Q: How can a nanobody cover greasy helix faces while also satisfying the charged side chains and loops around them? That is the problem posed by this site on S-phase kinase-associated protein 1.

The target is: MPNIKLQSSDGEIFEVDVEIAKQSVTIKTMLEDLGMDEEGDEEPIPLPNVNAAILKKVIQWCTHHKDDPPPPEDDENKEKRTDDIPVWDQEFLKVDQGTLFELILAANYLDIKGLLDVTCKTVANMIKGKTPEEIRKTFNIKNDFTEEEEAQVRRENMWCEEK

The starting nanobody is: QLQLVESGGGLVQPGGSLRLSCEASGFTSSNYMNYWYRQAPGKQRELVAFISIGGVTDYADSVKGRFTISRDNAKNTVYLQMNSLRPEDTAIYYCVTLVLTFIGGREYWGKGTPVTVSS

A: The structures and the effects of each change all come from computation, not measurement. Each variant is compared with the reference, the best design so far. Changed residues are always the binder's, and the residues they touch are the target's.

Q: S52 in CDR2 rests against target C120. Is the S52→A variant a stronger binder than the starting reference?

A: No, it is predicted to be equivalent. Alanine keeps that contact, so the hydroxyl seems dispensable.

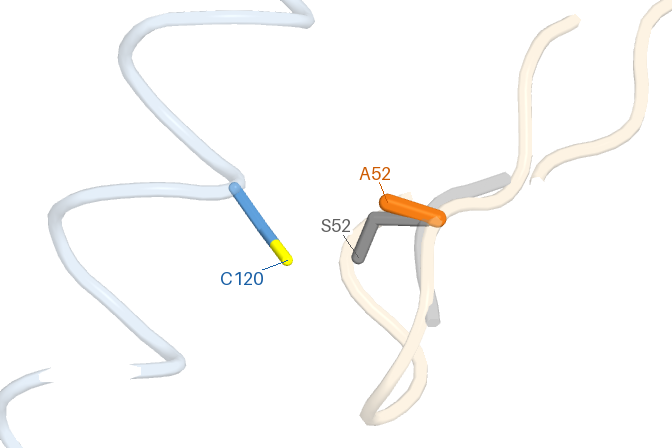
S52→A beside target C120, with the old side chain gray, the new one orange and target residues blue. Here and below, any dashes link polar atoms that lie close in one sampled model; the discussion ignores those that don't recur across predictions.

Q: S29 grazes target N157, I53 meets N108 and L116, and T101 touches V153. Say whether S29→N, I53→Y and T101→I raise binding.

A: They don't; they sharply lower predicted binding. No reliable pose emerges. All three add bulk, so crowding is plausible.

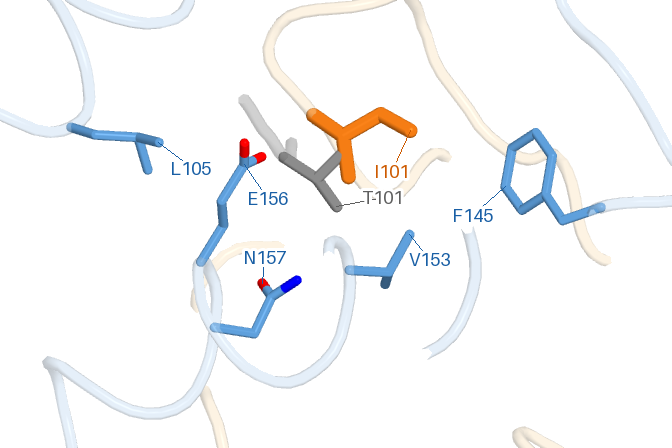
T101→I near target L105, V153 and E156.

Q: I103 in CDR3 lies against target F145, E149 and V153. Is I103→L, with S52→R beside target C120, an improvement or a regression?

A: A large predicted regression, with no dependable placement. Arginine may not fit where serine and alanine do, but its effect isn't isolated.

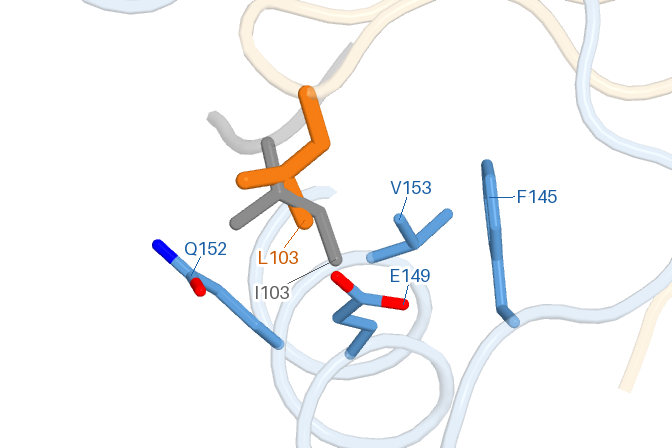
I103→L among target F145, E149, Q152 and V153.

Q: F50 in CDR2 covers target V123, A124 and I127. Does F50→S gain or lose affinity?

A: It loses a great deal of predicted affinity. The binding mode becomes uncertain, probably because a small polar side chain cannot cover this hydrophobic helix face.

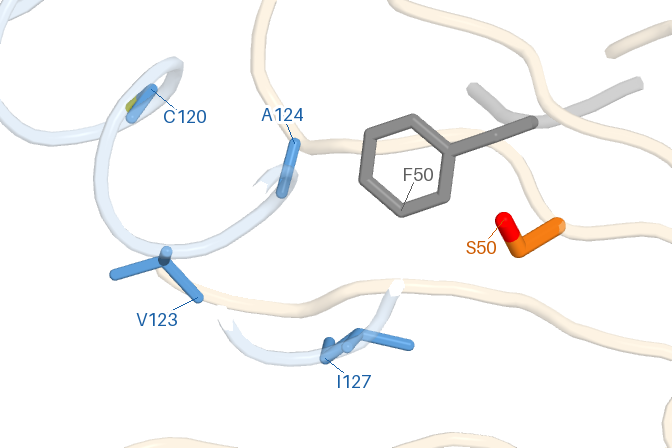
F50→S facing target V123, A124 and I127.

Q: In CDR3, R106 pairs with target E150, and E107 with target R136. Would R106→E and E107→W, plus I53→F beside target N108 and L116, strengthen the grip?

A: No, the modelled grip is far weaker, with no trustworthy pose. Removing both salt bridges and putting an acid near target E150 could explain it, as could the ring at binder position 53.

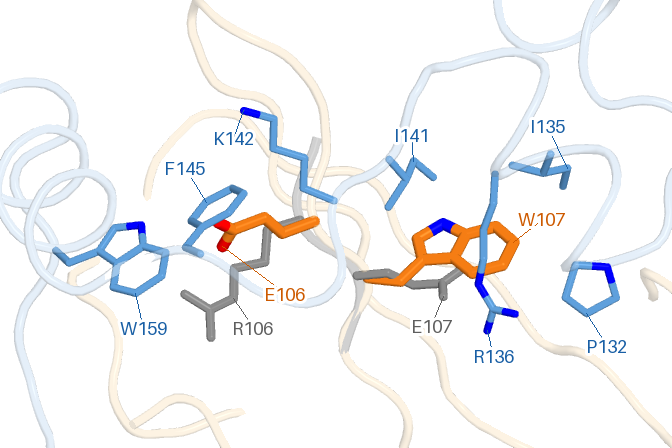
E107→W and R106→E laid onto the earlier design's pose, near target R136, I141 and F145.

Q: V56 touches target C120 and K121, D58 pairs with K128, and G105 shares a backbone hydrogen bond with K142. With V56→G, D58→L and G105→S, is binding tightened or loosened?

A: Greatly loosened, by the look of the prediction. Without a settled structure, contacts can't say which change is responsible.

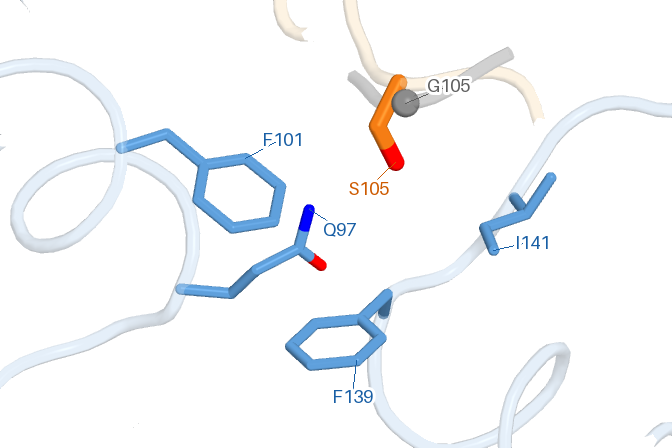
G105→S near target F101, F139 and I141.

Q: L100 nestles against target F101, I104 and L105. Does L100→I, with V56→D and G105→Y at the contacts just described, make a stronger binder?

A: No, a far weaker one is predicted, and its placement is unclear. A partly buried charge, altered branching or a bulky ring could each be at fault.

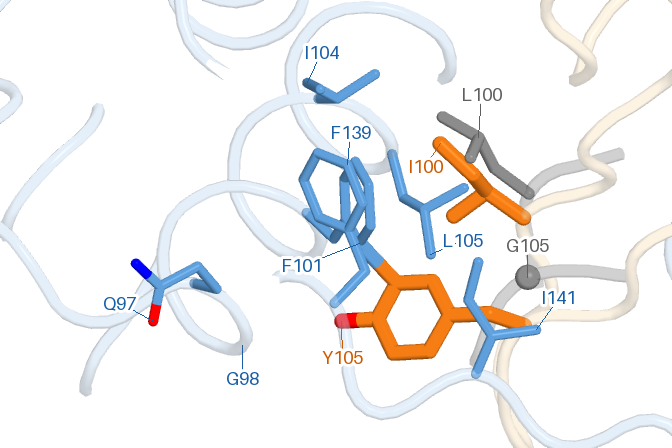
G105→Y and L100→I near target F101, I104, L105 and I141.

Q: S30 in CDR1 hydrogen-bonds to target N108. Say whether S30→Q raises binding.

A: It doesn't; predicted binding is flat. Glutamine only brushes N108, suggesting that bond contributes little.

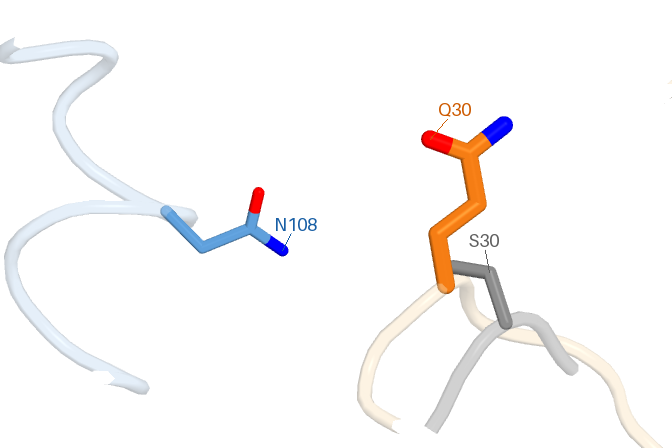
S30→Q beside target N108.

Q: G26 skims target C160, E161 and E162, while Y108 hardly reaches W159. Are G26→R and Y108→R an improvement or a regression?

A: Neither; the variant is computed to be on par. Binder R26 finds no lasting partner, R108 pairs with target D144, and S30 loses its hydrogen bond. The new salt bridge may barely repay the cost of shedding water.

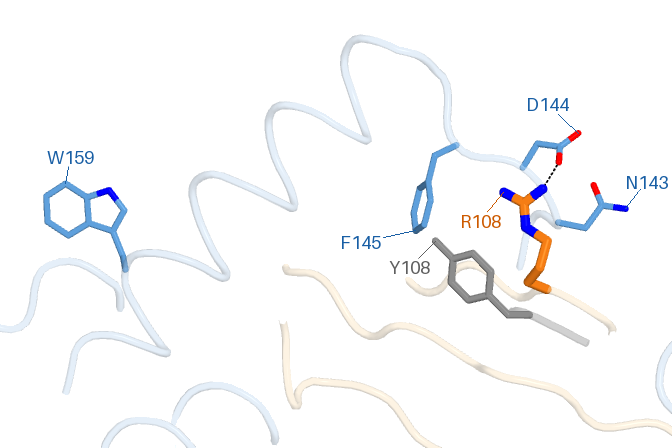
Y108→R near target D144, F145 and W159.

Q: G54 lightly touches target L116 and C120, T101 meets V153, and F102 leans on Q152 and E156. Do G54→F, T101→L and F102→H gain or lose affinity?

A: Predicted affinity falls steeply, and no convincing complex forms. Bulk at binder position 54 or 101 may be responsible, though histidine can't be excluded.

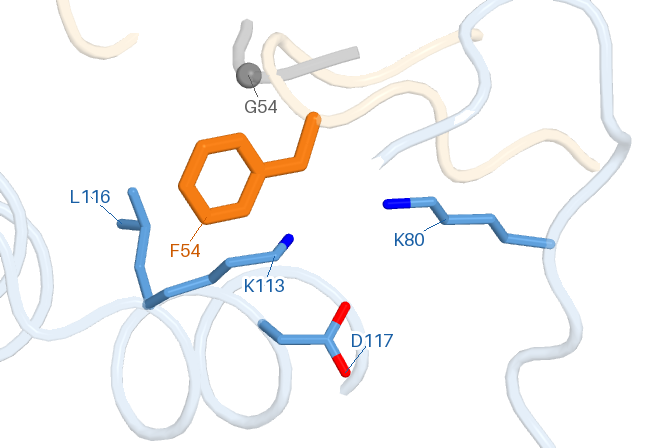
G54→F near target K80, L116 and D117.

Q: Would F102→L alone, replacing that ring against target Q152 and E156, strengthen the grip?

A: Yes, it strengthens predicted binding and becomes the reference. Leucine contacts target E102, L105 and E156, and its backbone hydrogen-bonds to E156. Some contacts elsewhere lapse, including binder I103 with target F145, but the smaller side chain may seat the loop better.

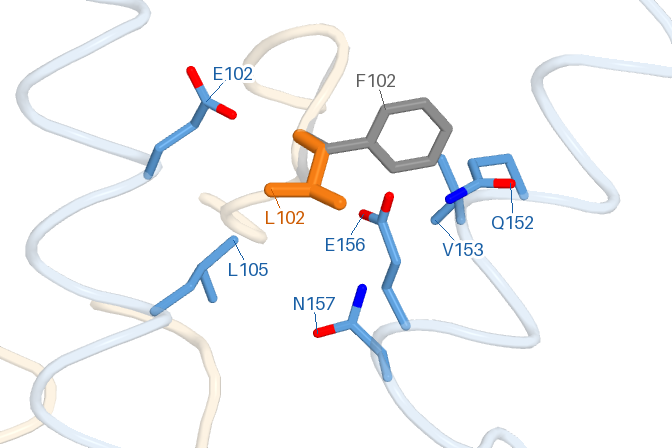
F102→L among target E102, L105, Q152 and E156.

Q: In this reference, T28 has no stable contact, and G105 only skirts target F101, I141, K142 and F145. With T28→I and G105→P, is binding tightened or loosened?

A: Tightened, according to the prediction, and both carry forward. Isoleucine lies on target M158 and W159, proline lies on F101 and I141, and binder I103 regains F145. Proline may fill a hydrophobic gap while stiffening CDR3.

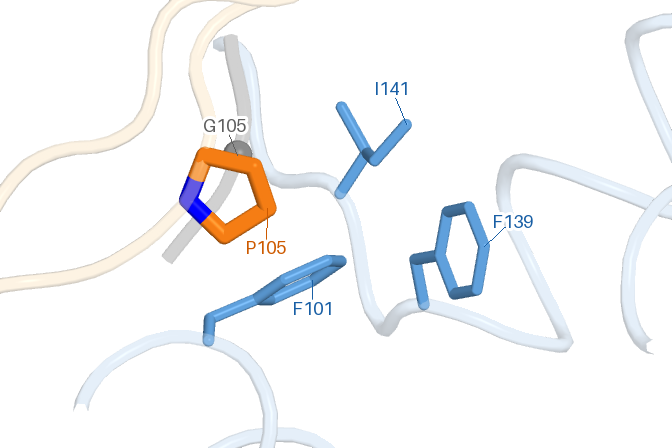
G105→P beside target F101, F139 and I141.

Q: Does I28→T, removing that isoleucine from target M158 and W159, give a stronger binder?

A: No, an equivalent one is predicted, so the reference keeps isoleucine. Threonine touches target E161 instead. This points to proline as the source of the preceding gain.

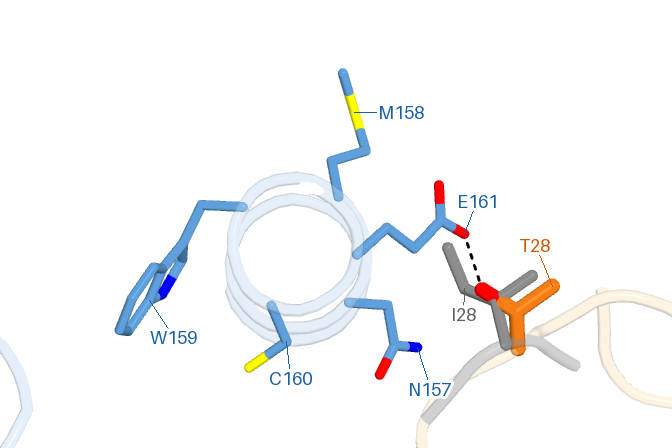
I28→T near target M158, W159 and E161.

Q: Y59's backbone bonds to target K128, and I103 contacts F145, E149 and V153. Say whether Y59→I and I103→N, with I28→V beside target M158 and W159, raise binding.

A: They don't; computed binding is level. All three new residues make only glancing contact. Binder R106 loses its salt bridge but meets target K142, and binder E107 meets I141, which may compensate.

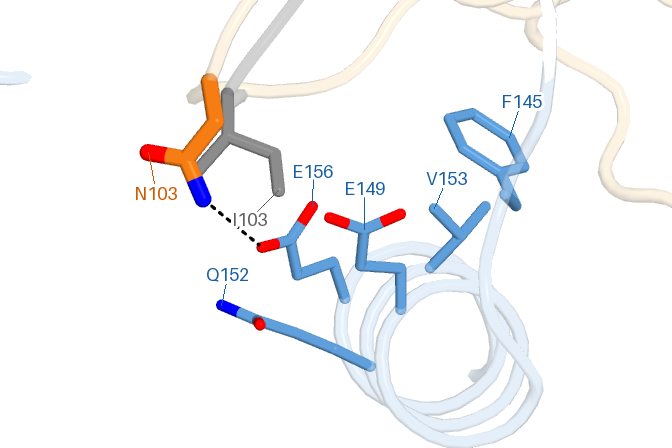
I103→N near target F145, Q152, V153 and E156.

Q: I28 still sits on target M158 and W159, D58 pairs with K128, and T101 touches V153. Are I28→T, D58→V and T101→S an improvement or a regression?

A: A predicted improvement, and the new reference. Threonine hydrogen-bonds to the backbone of target N157 and M158, valine rests on A124 and K128, and serine keeps V153. Binder Y108 also bonds to target E150. Since I28→T alone is neutral, valine's nonpolar contact or serine's smaller size probably helps, but neither is isolated.

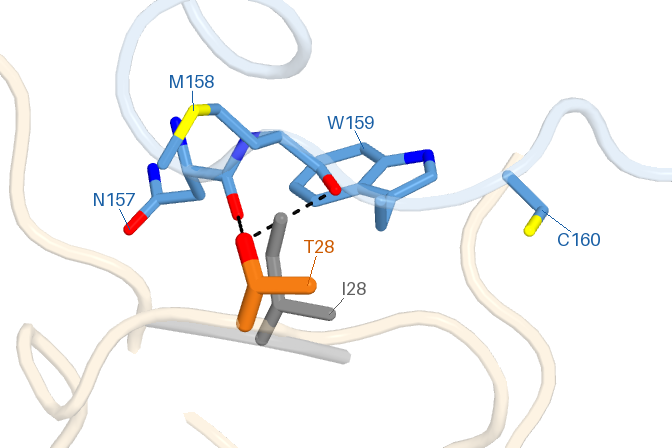
I28→T alongside target N157, M158 and W159.

Q: E107 touches target I141 and forms a salt bridge with R136. Does E107→F gain or lose affinity?

A: It loses predicted affinity. The ring contacts target I135, R136 and I141, and the backbone bonds to K142, but the salt bridge goes, as do binder T28's hydrogen bonds. The added packing apparently can't replace them.

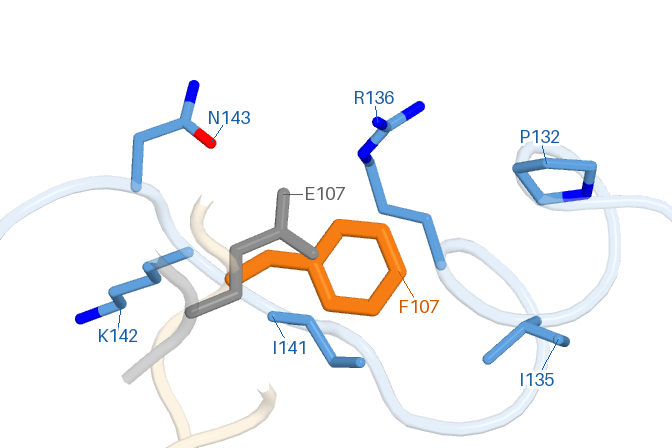
E107→F among target I135, R136, I141 and K142.

Q: Y35 covers target I127 and I135, L100 meets F101, I104 and L105, and R106 touches F145 and pairs with E150. Would Y35→I, L100→S and R106→N strengthen the grip?

A: No, they greatly weaken the modelled grip. Isoleucine has no consistent partner, serine retains only target F101, and asparagine only F145. Binder T28's hydrogen bonds vanish too. Lost hydrophobic cover probably contributes, though no single change can be blamed.

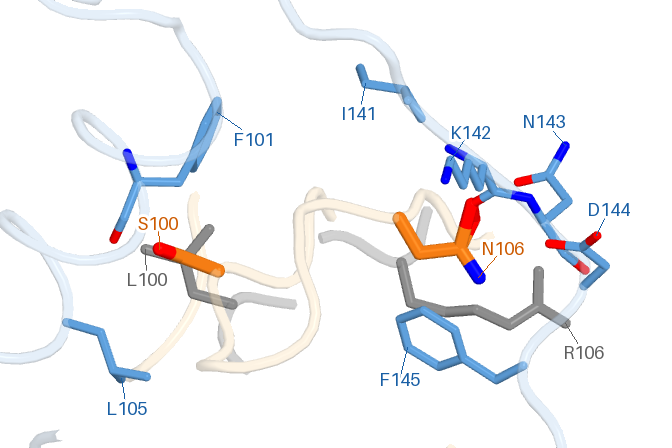
L100→S and R106→N near target F101, L105 and F145.

Q: Which design ranks highest overall?

A: The one differing from the start by D58→V, T101→S, F102→L and G105→P. It is predicted to bind far better than the start, with a confidently modelled interface.

Its sequence is: QLQLVESGGGLVQPGGSLRLSCEASGFTSSNYMNYWYRQAPGKQRELVAFISIGGVTVYADSVKGRFTISRDNAKNTVYLQMNSLRPEDTAIYYCVTLVLSLIGPREYWGKGTPVTVSS

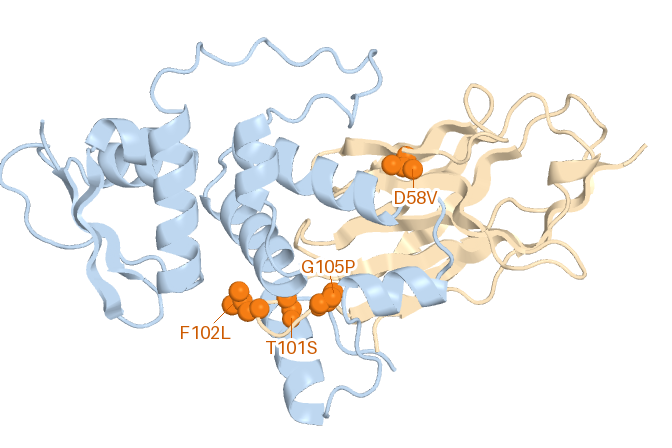
The final complex, with the target pale blue, the binder pale orange and side chains that differ from the start as orange spheres.

Q: What does this target want from a binder?

A: The predictions favor hydrophobic cover for its helices: binder F50 and Y35 over target I127, and binder L100 against target F101, I104 and L105. Of these, only F50 is tested alone. In CDR3, they favor leucine over phenylalanine at 102, proline at 105 against target F101 and I141, and an acid at 107 facing target R136. Binder V58 and S101 are favored in combination.

Binder positions 26, 28, 30 and 108 appear tolerant, and 103 accepts asparagine in one combination. The predictions disfavor shrinking binder F50 to serine or trading E107's charge for a ring. With less certainty, because those changes come in groups, they also favor keeping binder positions 52, 54 and 101 small and avoiding aromatic bulk at 53.